# Minibinder design against an actinomycete GNAT acetyltransferase

The target was a GNAT-family acetyltransferase from Actinomycetes, possibly a single domain of a longer protein. The binder was a helical miniprotein of 69 residues.

Target sequence: MTPTIRTERLLLEPYDHGDEETFVVLVGDEAVNRYVGDGALSEQDARALFLRVFPVYEENRFDVWAVREDGRHIGHAEIKPSKTIEGHELVYVLAEPAWGRGLGTELATAIVAYGFDTLGLDRVYATVHEDNAASLHTLGKIGFVHDRDMSNEDGHVTRVLVAHRDRAGEGTLPPRDRHHG

Starting binder: MRRRAYLDEEELEEVVEELIREYGRRYERLIRRAAEDMVRFRKYFGSKSPEEDARMLKLWVREFIRRVQ

A model of the two together, with the target as the first chain:
Amino acid sequence: MTPTIRTERLLLEPYDHGDEETFVVLVGDEAVNRYVGDGALSEQDARALFLRVFPVYEENRFDVWAVREDGRHIGHAEIKPSKTIEGHELVYVLAEPAWGRGLGTELATAIVAYGFDTLGLDRVYATVHEDNAASLHTLGKIGFVHDRDMSNEDGHVTRVLVAHRDRAGEGTLPPRDRHHG
Amino acid sequence: MRRRAYLDEEELEEVVEELIREYGRRYERLIRRAAEDMVRFRKYFGSKSPEEDARMLKLWVREFIRRVQ
Repeated sequence: MTPTIRTERLLLEPYDHGDEETFVVLVGDEAVNRYVGDGALSEQDARALFLRVFPVYEENRFDVWAVREDGRHIGHAEIKPSKTIEGHELVYVLAEPAWGRGLGTELATAIVAYGFDTLGLDRVYATVHEDNAASLHTLGKIGFVHDRDMSNEDGHVTRVLVAHRDRAGEGTLPPRDRHHG
Repeated sequence: MRRRAYLDEEELEEVVEELIREYGRRYERLIRRAAEDMVRFRKYFGSKSPEEDARMLKLWVREFIRRVQ
């Protein structure tokens, strides 16, 4: 069962049915989803996708969170197995009002720690569109390094990044301690 | 050795027909839409095998049916 995670400013908790309307807004936002999946979803597709979350919890397939700040639903996060990557992949999005406040760093750090400490993973991956400079920067700050590239159907490149449990951070930020959560 | 992650088209149709028999023809359109959505959404959700893919479709159809009355 997907657990609740608390950070300094965020509460990550499993979705409930009351989150449907704010989920639809989040996944339908053009700016938020510019580099995610196939982009913003129609209302119809967003509602269908929302309903799929509950079987994921029931089957304990992987973890999916509503991300909240001060009780507001401001984002979405997952850590899930991927056969294409051959490993566990972090996915996150934040609503536009949450950008530029270090919340992406805070969120990604918490999910990576969960992957290492609770799931027992040796590494966590992320896939990032080559033009998504904000995500590349955020993930680089918390210790993700380039693993390989994948070609997209539209000719763009997806960067596959990886964070290793036993490695210190490589950016200008202090190394993170990976043995507490 | 690589195991297939997803139902192929023929296998998917068999699961759809099973679900139609279970829930009744009044839900055929809904069940087929759920299957189409599952295929479109595979990039968002992984599967370890065709068996898991089938089980997830059945659970997802249950959620769709609960939504409508």

The site was mostly helical. Target residues A48, L49, L51, F54, P55 and V56 formed a nonpolar surface, bordered by the acidic E20, D38, D45, E58 and E59, with R52 among them and R61 in an adjoining loop. The binder met it with helix 2, helix 3 and the loop between them.

All structures and binding effects here are model predictions, and experiments might show otherwise. Each mutant was compared with the parent, meaning the best design up to that point.

## 1. R62->K

Binder R62, in helix 3, formed a salt bridge with target E58. Replacing it with lysine gave a poorer predicted binder.

The model could not place the mutant reliably on the target. Lysine keeps the positive charge, so the longer reach and broader hydrogen-bonding group of arginine may have mattered.

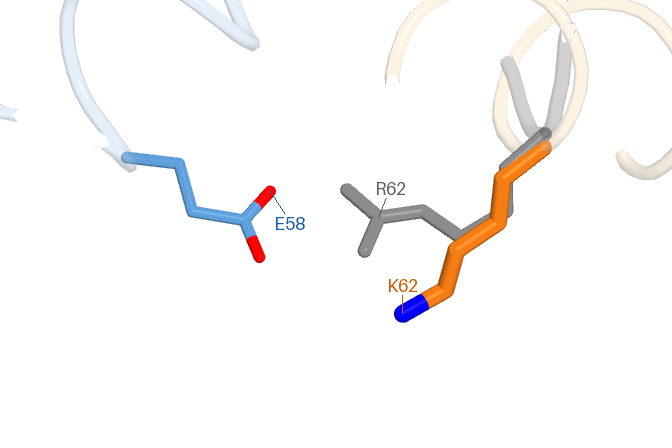
Binder R62->K beside target E58, with the old side chain in gray, the new one in orange and target residues in blue. Throughout, dashed lines are the polar contacts of just the one model drawn; the text follows the consensus of the predictions, so the two can differ.

## 2. E63->K

Binder E63, in helix 3, rested against target P55 and lay near the like charge of target E58. With lysine here, the mutant underperformed in silico.

Its binding position was uncertain. Removing an apparent repulsion was evidently not enough, and glutamate may have fitted this spot in a way that lysine could not.

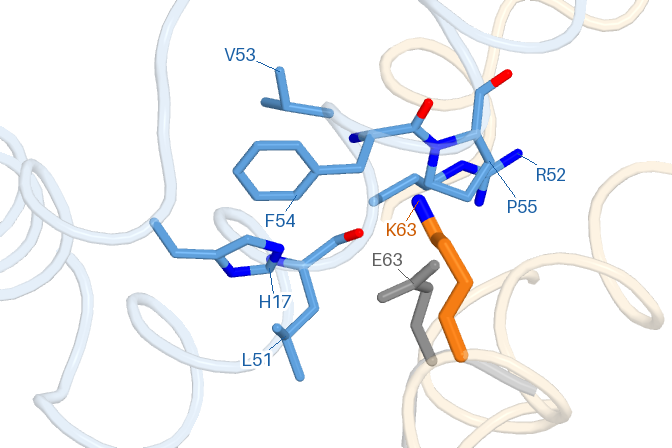
Binder E63->K, overlaid on the parent's pose, with target H17, L51, R52, V53, F54 and P55.

## 3. K48->D

Binder K48 sat in the loop between helices 2 and 3 and had no lasting contact with the target. The aspartate mutant was far more likely to bind, by the model, and became the parent.

D48 only grazed target R61 and K83. Both are basic, so exchanging a positive charge for a negative one probably improved the local electrostatics. Nearby, a backbone hydrogen bond to target K80 passed from binder Y44 to binder K43, and Y44 gained one to target R52. Binder F41 lost its packing against target A48, as did binder F45 against target L49.

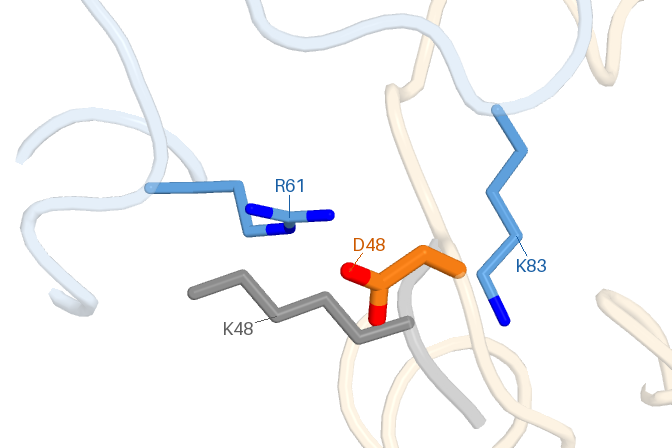
Binder K48->D near target R61 and K83.

## 4. E52->D, E63->I and R67->K

These mutations all fell in helix 3. Binder E52 had packed against target R61 and formed a salt bridge with it, and binder E63 now touched target L51 and P55. Binder R67 paired with target E20 and leaned on target L51. The triple mutant was a much poorer predicted binder.

No dependable complex emerged. Shorter side chains may have weakened the salt bridges, and isoleucine may have fitted badly, but the loss could not be assigned to any one mutation.

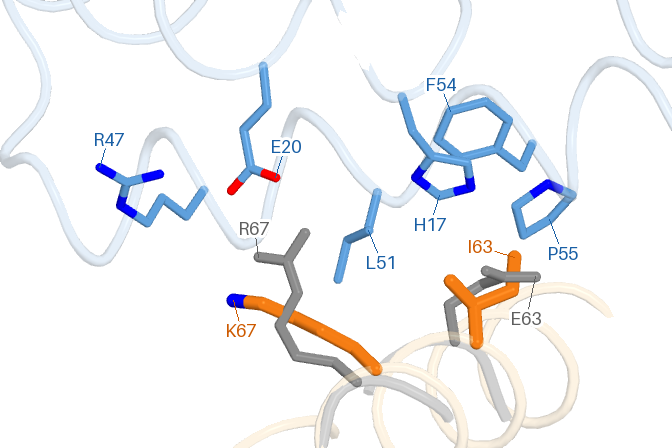
Binder E63->I and R67->K, overlaid on the parent's pose, with target H17, E20, R47, L51, F54 and P55.

## 5. M38->F

Binder M38, in helix 2, made no consistent contact with the target. Phenylalanine in its place left the design less likely to bind, by the model.

F38 did not engage the target either. Binder L59 gained contact with target E58, while hydrogen bonds were lost between binder W60 and the backbone of target A48, and between binder K43 and target K80. The ring may have disturbed the binder's own packing, although the contacts gave no direct explanation.

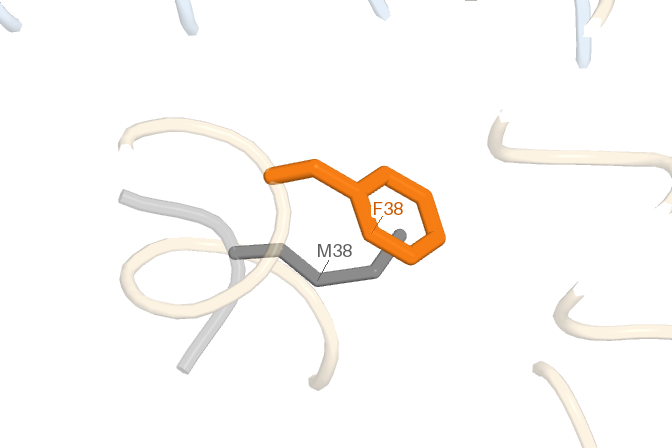
Binder M38->F, with no target residue near enough to be drawn.

## 6. Y44->E

Binder Y44, in helix 2, hydrogen-bonded to target D38, packed against target L49 and made a backbone hydrogen bond with target R52. The glutamate mutant underperformed badly in silico.

The model found no convincing way to dock it. The mutation removed an aromatic ring from target L49 and put a negative charge near target D38, and either could have been costly.

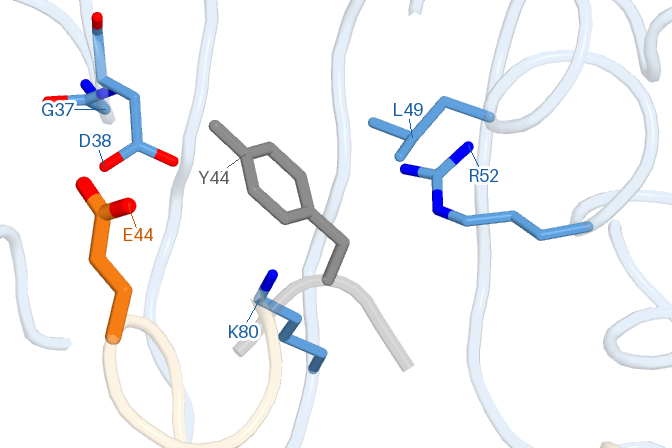
Binder Y44->E, overlaid on the parent's pose, with target G37, D38, L49, R52 and K80.

## 7. E63->D

Binder E63 lay against target L51 and P55. Shortening it to aspartate made binding far less likely, by the model.

The mutant's placement was unreliable. Since aspartate kept the charge and lysine had also fared poorly, the position seemed to need glutamate's combination of length and end group. Aspartate is also less favorable within a helix.

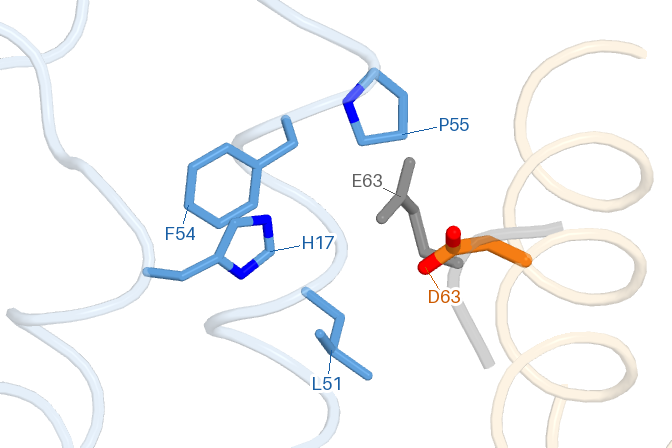
Binder E63->D with target H17, L51, F54 and P55.

## 8. R67->M

Binder R67, near the end of helix 3, formed a salt bridge with target E20 and packed against target L51. Methionine here produced a much poorer predicted binder.

The arrangement of the complex was left in doubt. Methionine can mimic the nonpolar stem of arginine but cannot pair with an acid, which suggested that the link to target E20 was important.

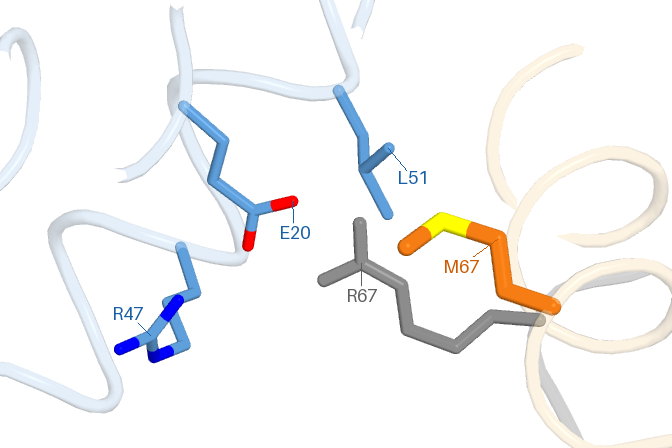
Binder R67->M, overlaid on the parent's pose, with target E20, R47 and L51.

## 9. E52->Q

Binder E52, early in helix 3, lay along target R61 and formed a salt bridge with it. The glutamine mutant outperformed the parent in silico and was carried forward.

Q52 kept the packing against target R61 without the salt bridge. Target E59 was also close, so a neutral amide may have suited these mixed charges better than an acid. In later models of this design, binder D48 formed a salt bridge with target R61.

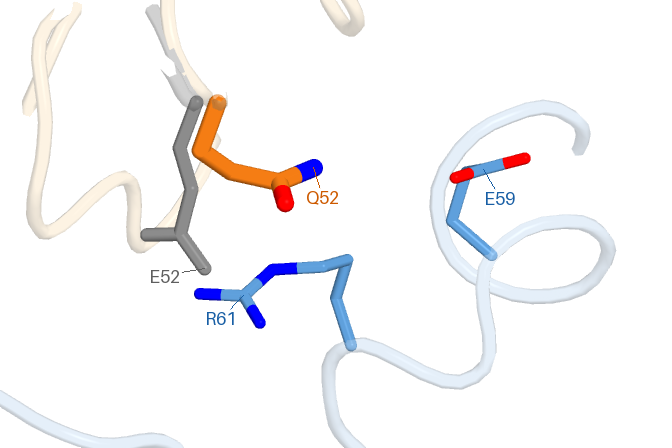
Binder E52->Q with target E59 and R61.

## 10. L59->R

Binder L59, in the middle of helix 3, packed against target P55 and E59. With arginine at this position, the design was far less likely to bind, by the model.

The mutant had no well-defined binding mode. Despite the target acids nearby, the spot probably called for a compact nonpolar side chain to cover the proline.

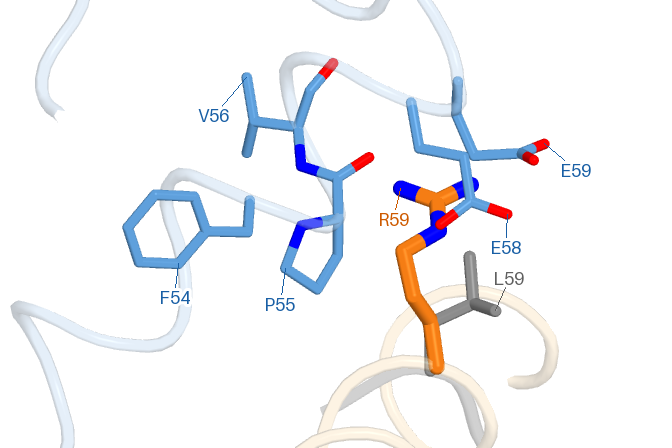
Binder L59->R, overlaid on the parent's pose, with target F54, P55, V56, E58 and E59.

## 11. F41->L

Binder F41, in helix 2, contacted target D45 and L49. The leucine mutant underperformed in silico.

L41 still touched target D45 but no longer reached target L49. Also lost were the hydrogen bonds from binder Y44 to target D38 and from binder K43 to target K80, along with the salt bridge between binder D48 and target R61. In this parent, the smaller side chain may have let helix 2 settle differently.

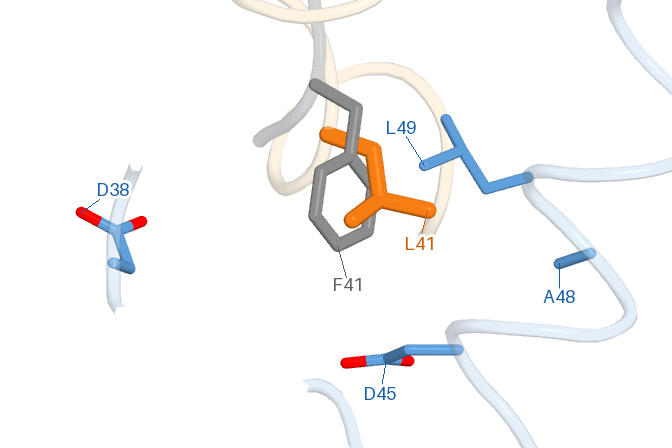
Binder F41->L with target D38, D45, A48 and L49.

## 12. M56->H

Binder M56, in helix 3, nestled among target P55, V56, E59 and R61. Histidine made the design a far poorer predicted binder.

H56 kept contact with target V56 and R61 and added a hydrogen bond to R61, but lost target P55 and E59. Binder D48 also lost its salt bridge, and binder W60 its packing against target R52. A rigid, polar ring probably filled this space less well than flexible methionine.

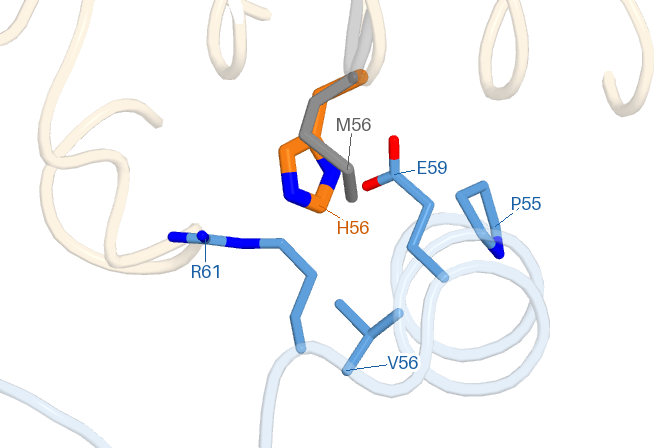
Binder M56->H with target P55, V56, E59 and R61.

## 13. R33->Q, F41->L and W60->F

In helix 2, binder R33 hydrogen-bonded to target Q44, and binder F41 touched target D45 and L49. In helix 3, binder W60 packed against target A48, L51 and R52 and hydrogen-bonded to the backbone of A48. Together, the mutations gave a better predicted binder, which became the parent.

Q33 only brushed target Q44, and L41 lay against target D45 and A48. F60 retained the tryptophan's packing partners without its hydrogen bond. Binder D37 left the like charge of target D45, hydrogen-bonded to target Q44 and met target A48, while binder R40 gained packing against target D45. Binder K43 and E63 lost contact with target K80 and P55, respectively.

The smaller side chains may have allowed helix 2 to seat better. No single mutation could be credited, and since F41->L alone had been unfavorable, its effect may have depended on the others.

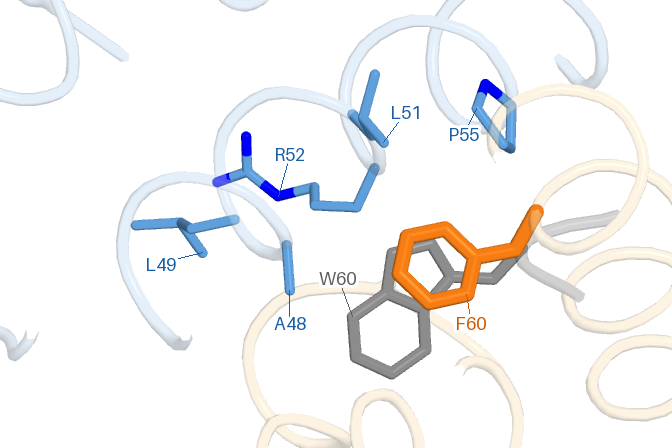
Binder W60->F with target A48, L49, L51, R52 and P55.

## 14. Y44->I

Binder Y44 still hydrogen-bonded to target D38, packed against target L49 and made its backbone hydrogen bond with target R52. In silico, the isoleucine mutant underperformed by a wide margin.

I44 kept only the contact with target L49. Elsewhere, binder R40 lost its packing against target D45, binder D48 its salt bridge to target R61, and binder Q52 a hydrogen bond to target E59. Nonpolar character alone seemed insufficient, perhaps because a branched side chain could not replace a flat ring.

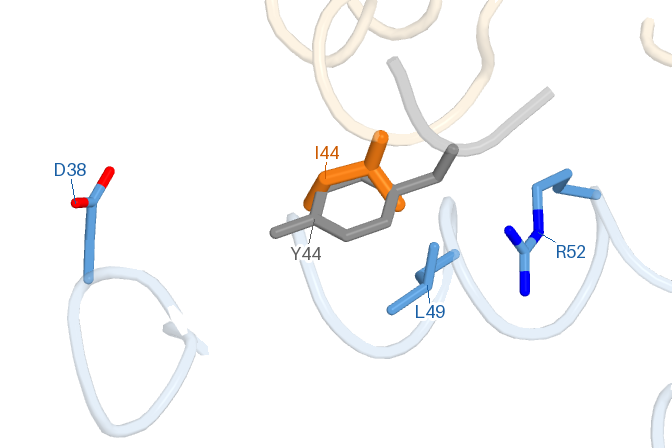
Binder Y44->I with target D38, L49 and R52.

## 15. M56->F

Binder M56 remained in contact with target P55, V56, E59 and R61. By the model, the phenylalanine mutant was less likely to bind.

F56 touched target P55, V56 and R61 but not E59. The salt bridge from binder D48 disappeared, as did hydrogen bonds from binder Q52 to target E59 and from binder R66 to target H17. As with histidine, a stiff ring may have displaced neighboring contacts.

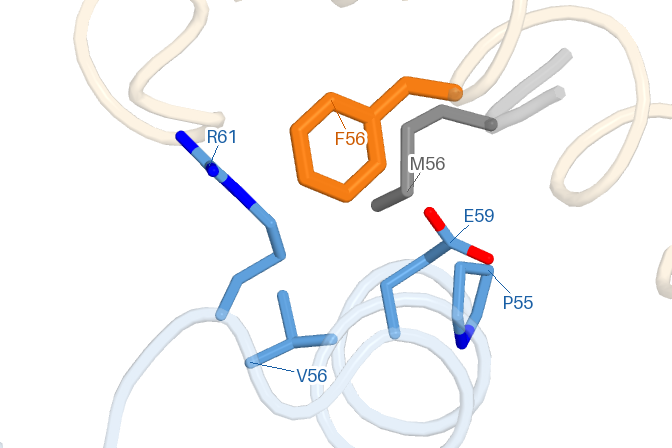
Binder M56->F with target P55, V56, E59 and R61.

## 16. R40->Y, Q52->H and R55->Q

Binder R40, in helix 2, packed against and formed a salt bridge with target D45, and binder R55, in helix 3, did the same with target E59. Binder Q52 hydrogen-bonded to target E59 and R61 and rested on the latter. This combination was a much poorer predicted binder.

The model could not settle on a position for it. Removing positive charges that faced target acids was a plausible cause, though the mutations were not tested separately.

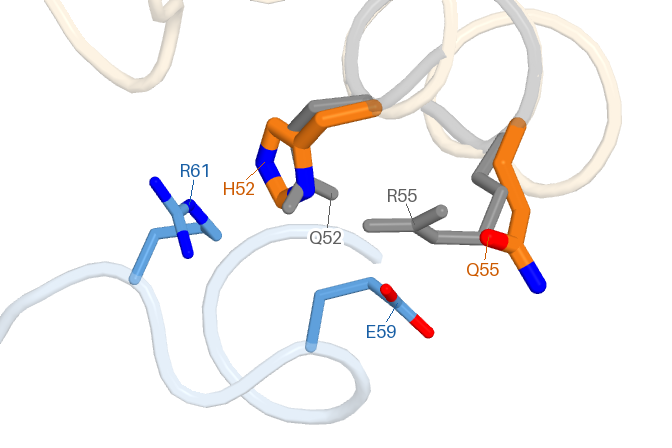
Binder Q52->H and R55->Q, overlaid on the parent's pose, with target E59 and R61.

## 17. Q33->M, L41->S and M56->Q

Binder Q33 made only light contact with target Q44, while binder L41 packed against target D45 and A48. Binder M56 sat among target P55, V56, E59 and R61. The resulting mutant greatly underperformed the parent in silico.

No trustworthy binding geometry was found. Polar replacements for L41 and M56 may have weakened packing on both helices, but the share of each mutation remained unknown.

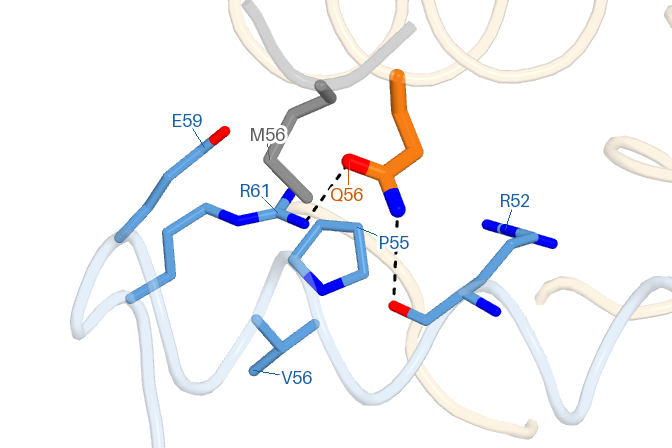
Binder M56->Q with target R52, P55, V56, E59 and R61.

## 18. Y44->F

Binder Y44 packed against target L49, hydrogen-bonded to target D38 and had a backbone hydrogen bond with target R52. The phenylalanine mutant was about as likely to bind as the parent, by the model, and the parent was kept.

F44 lost the bond to target D38 and preserved the other contacts. Set beside glutamate and isoleucine, this suggested that the ring mattered much more than the hydroxyl.

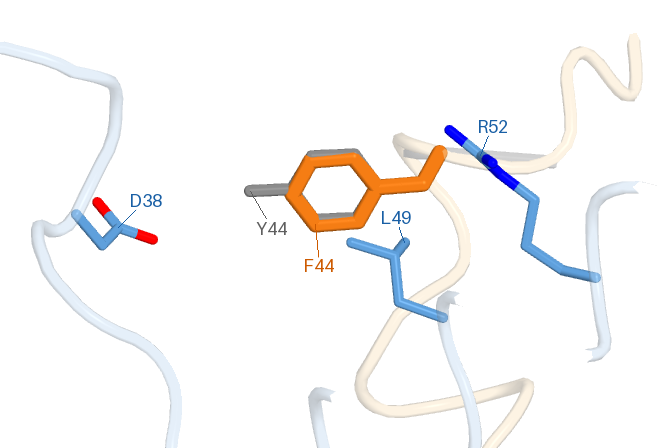
Binder Y44->F with target D38, L49 and R52.

## Final design

Mutant 13 was the best overall, carrying R33->Q, F41->L, K48->D, E52->Q and W60->F. It was a far better predicted binder than the starting design, and its interface was modelled with confidence.

Final binder: MRRRAYLDEEELEEVVEELIREYGRRYERLIRQAAEDMVRLRKYFGSDSPEQDARMLKLFVREFIRRVQ

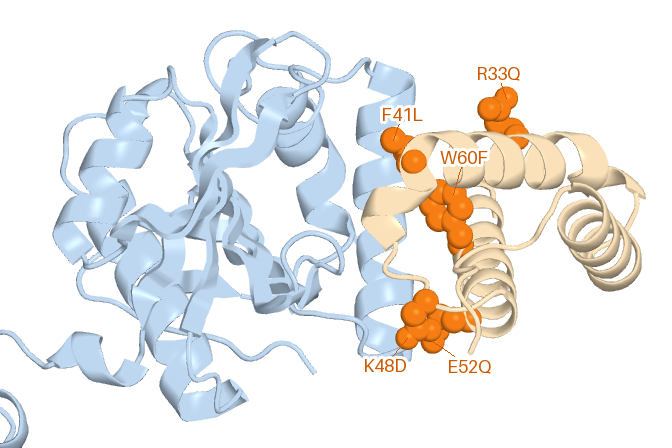
The final complex, with the target in pale blue, the binder in pale orange and side chains that differ from the start as orange spheres.

## What the predictions favored

At the center, the predictions favored closely fitted nonpolar side chains: an aromatic ring at binder position 44 against target L49, methionine at 56 against target P55 and V56, and leucine at 59 over target P55. Binder L41 and F60 covered target A48, with F60 also reaching L51 and R52, but this pair was favored only as part of a combination with Q33.

Around the edge, binder arginines met target acids. Single mutations supported R62 with target E58 and R67 with target E20, while R40 with target D45 and R55 with target E59 were tested only together with another change. Near target R61, the model preferred aspartate at binder position 48 and neutral glutamine at 52. Binder position 63 did best as glutamate, which in the final design hydrogen-bonded to target H17 and packed against target L51 and F54.

The predictions argued against rings at binder positions 38 and 56, arginine at 59, lysine at 48 and loss of the ring at 44. They also disfavored the seemingly conservative R62->K and E63->D, where the charge stayed the same but the side chain was shorter.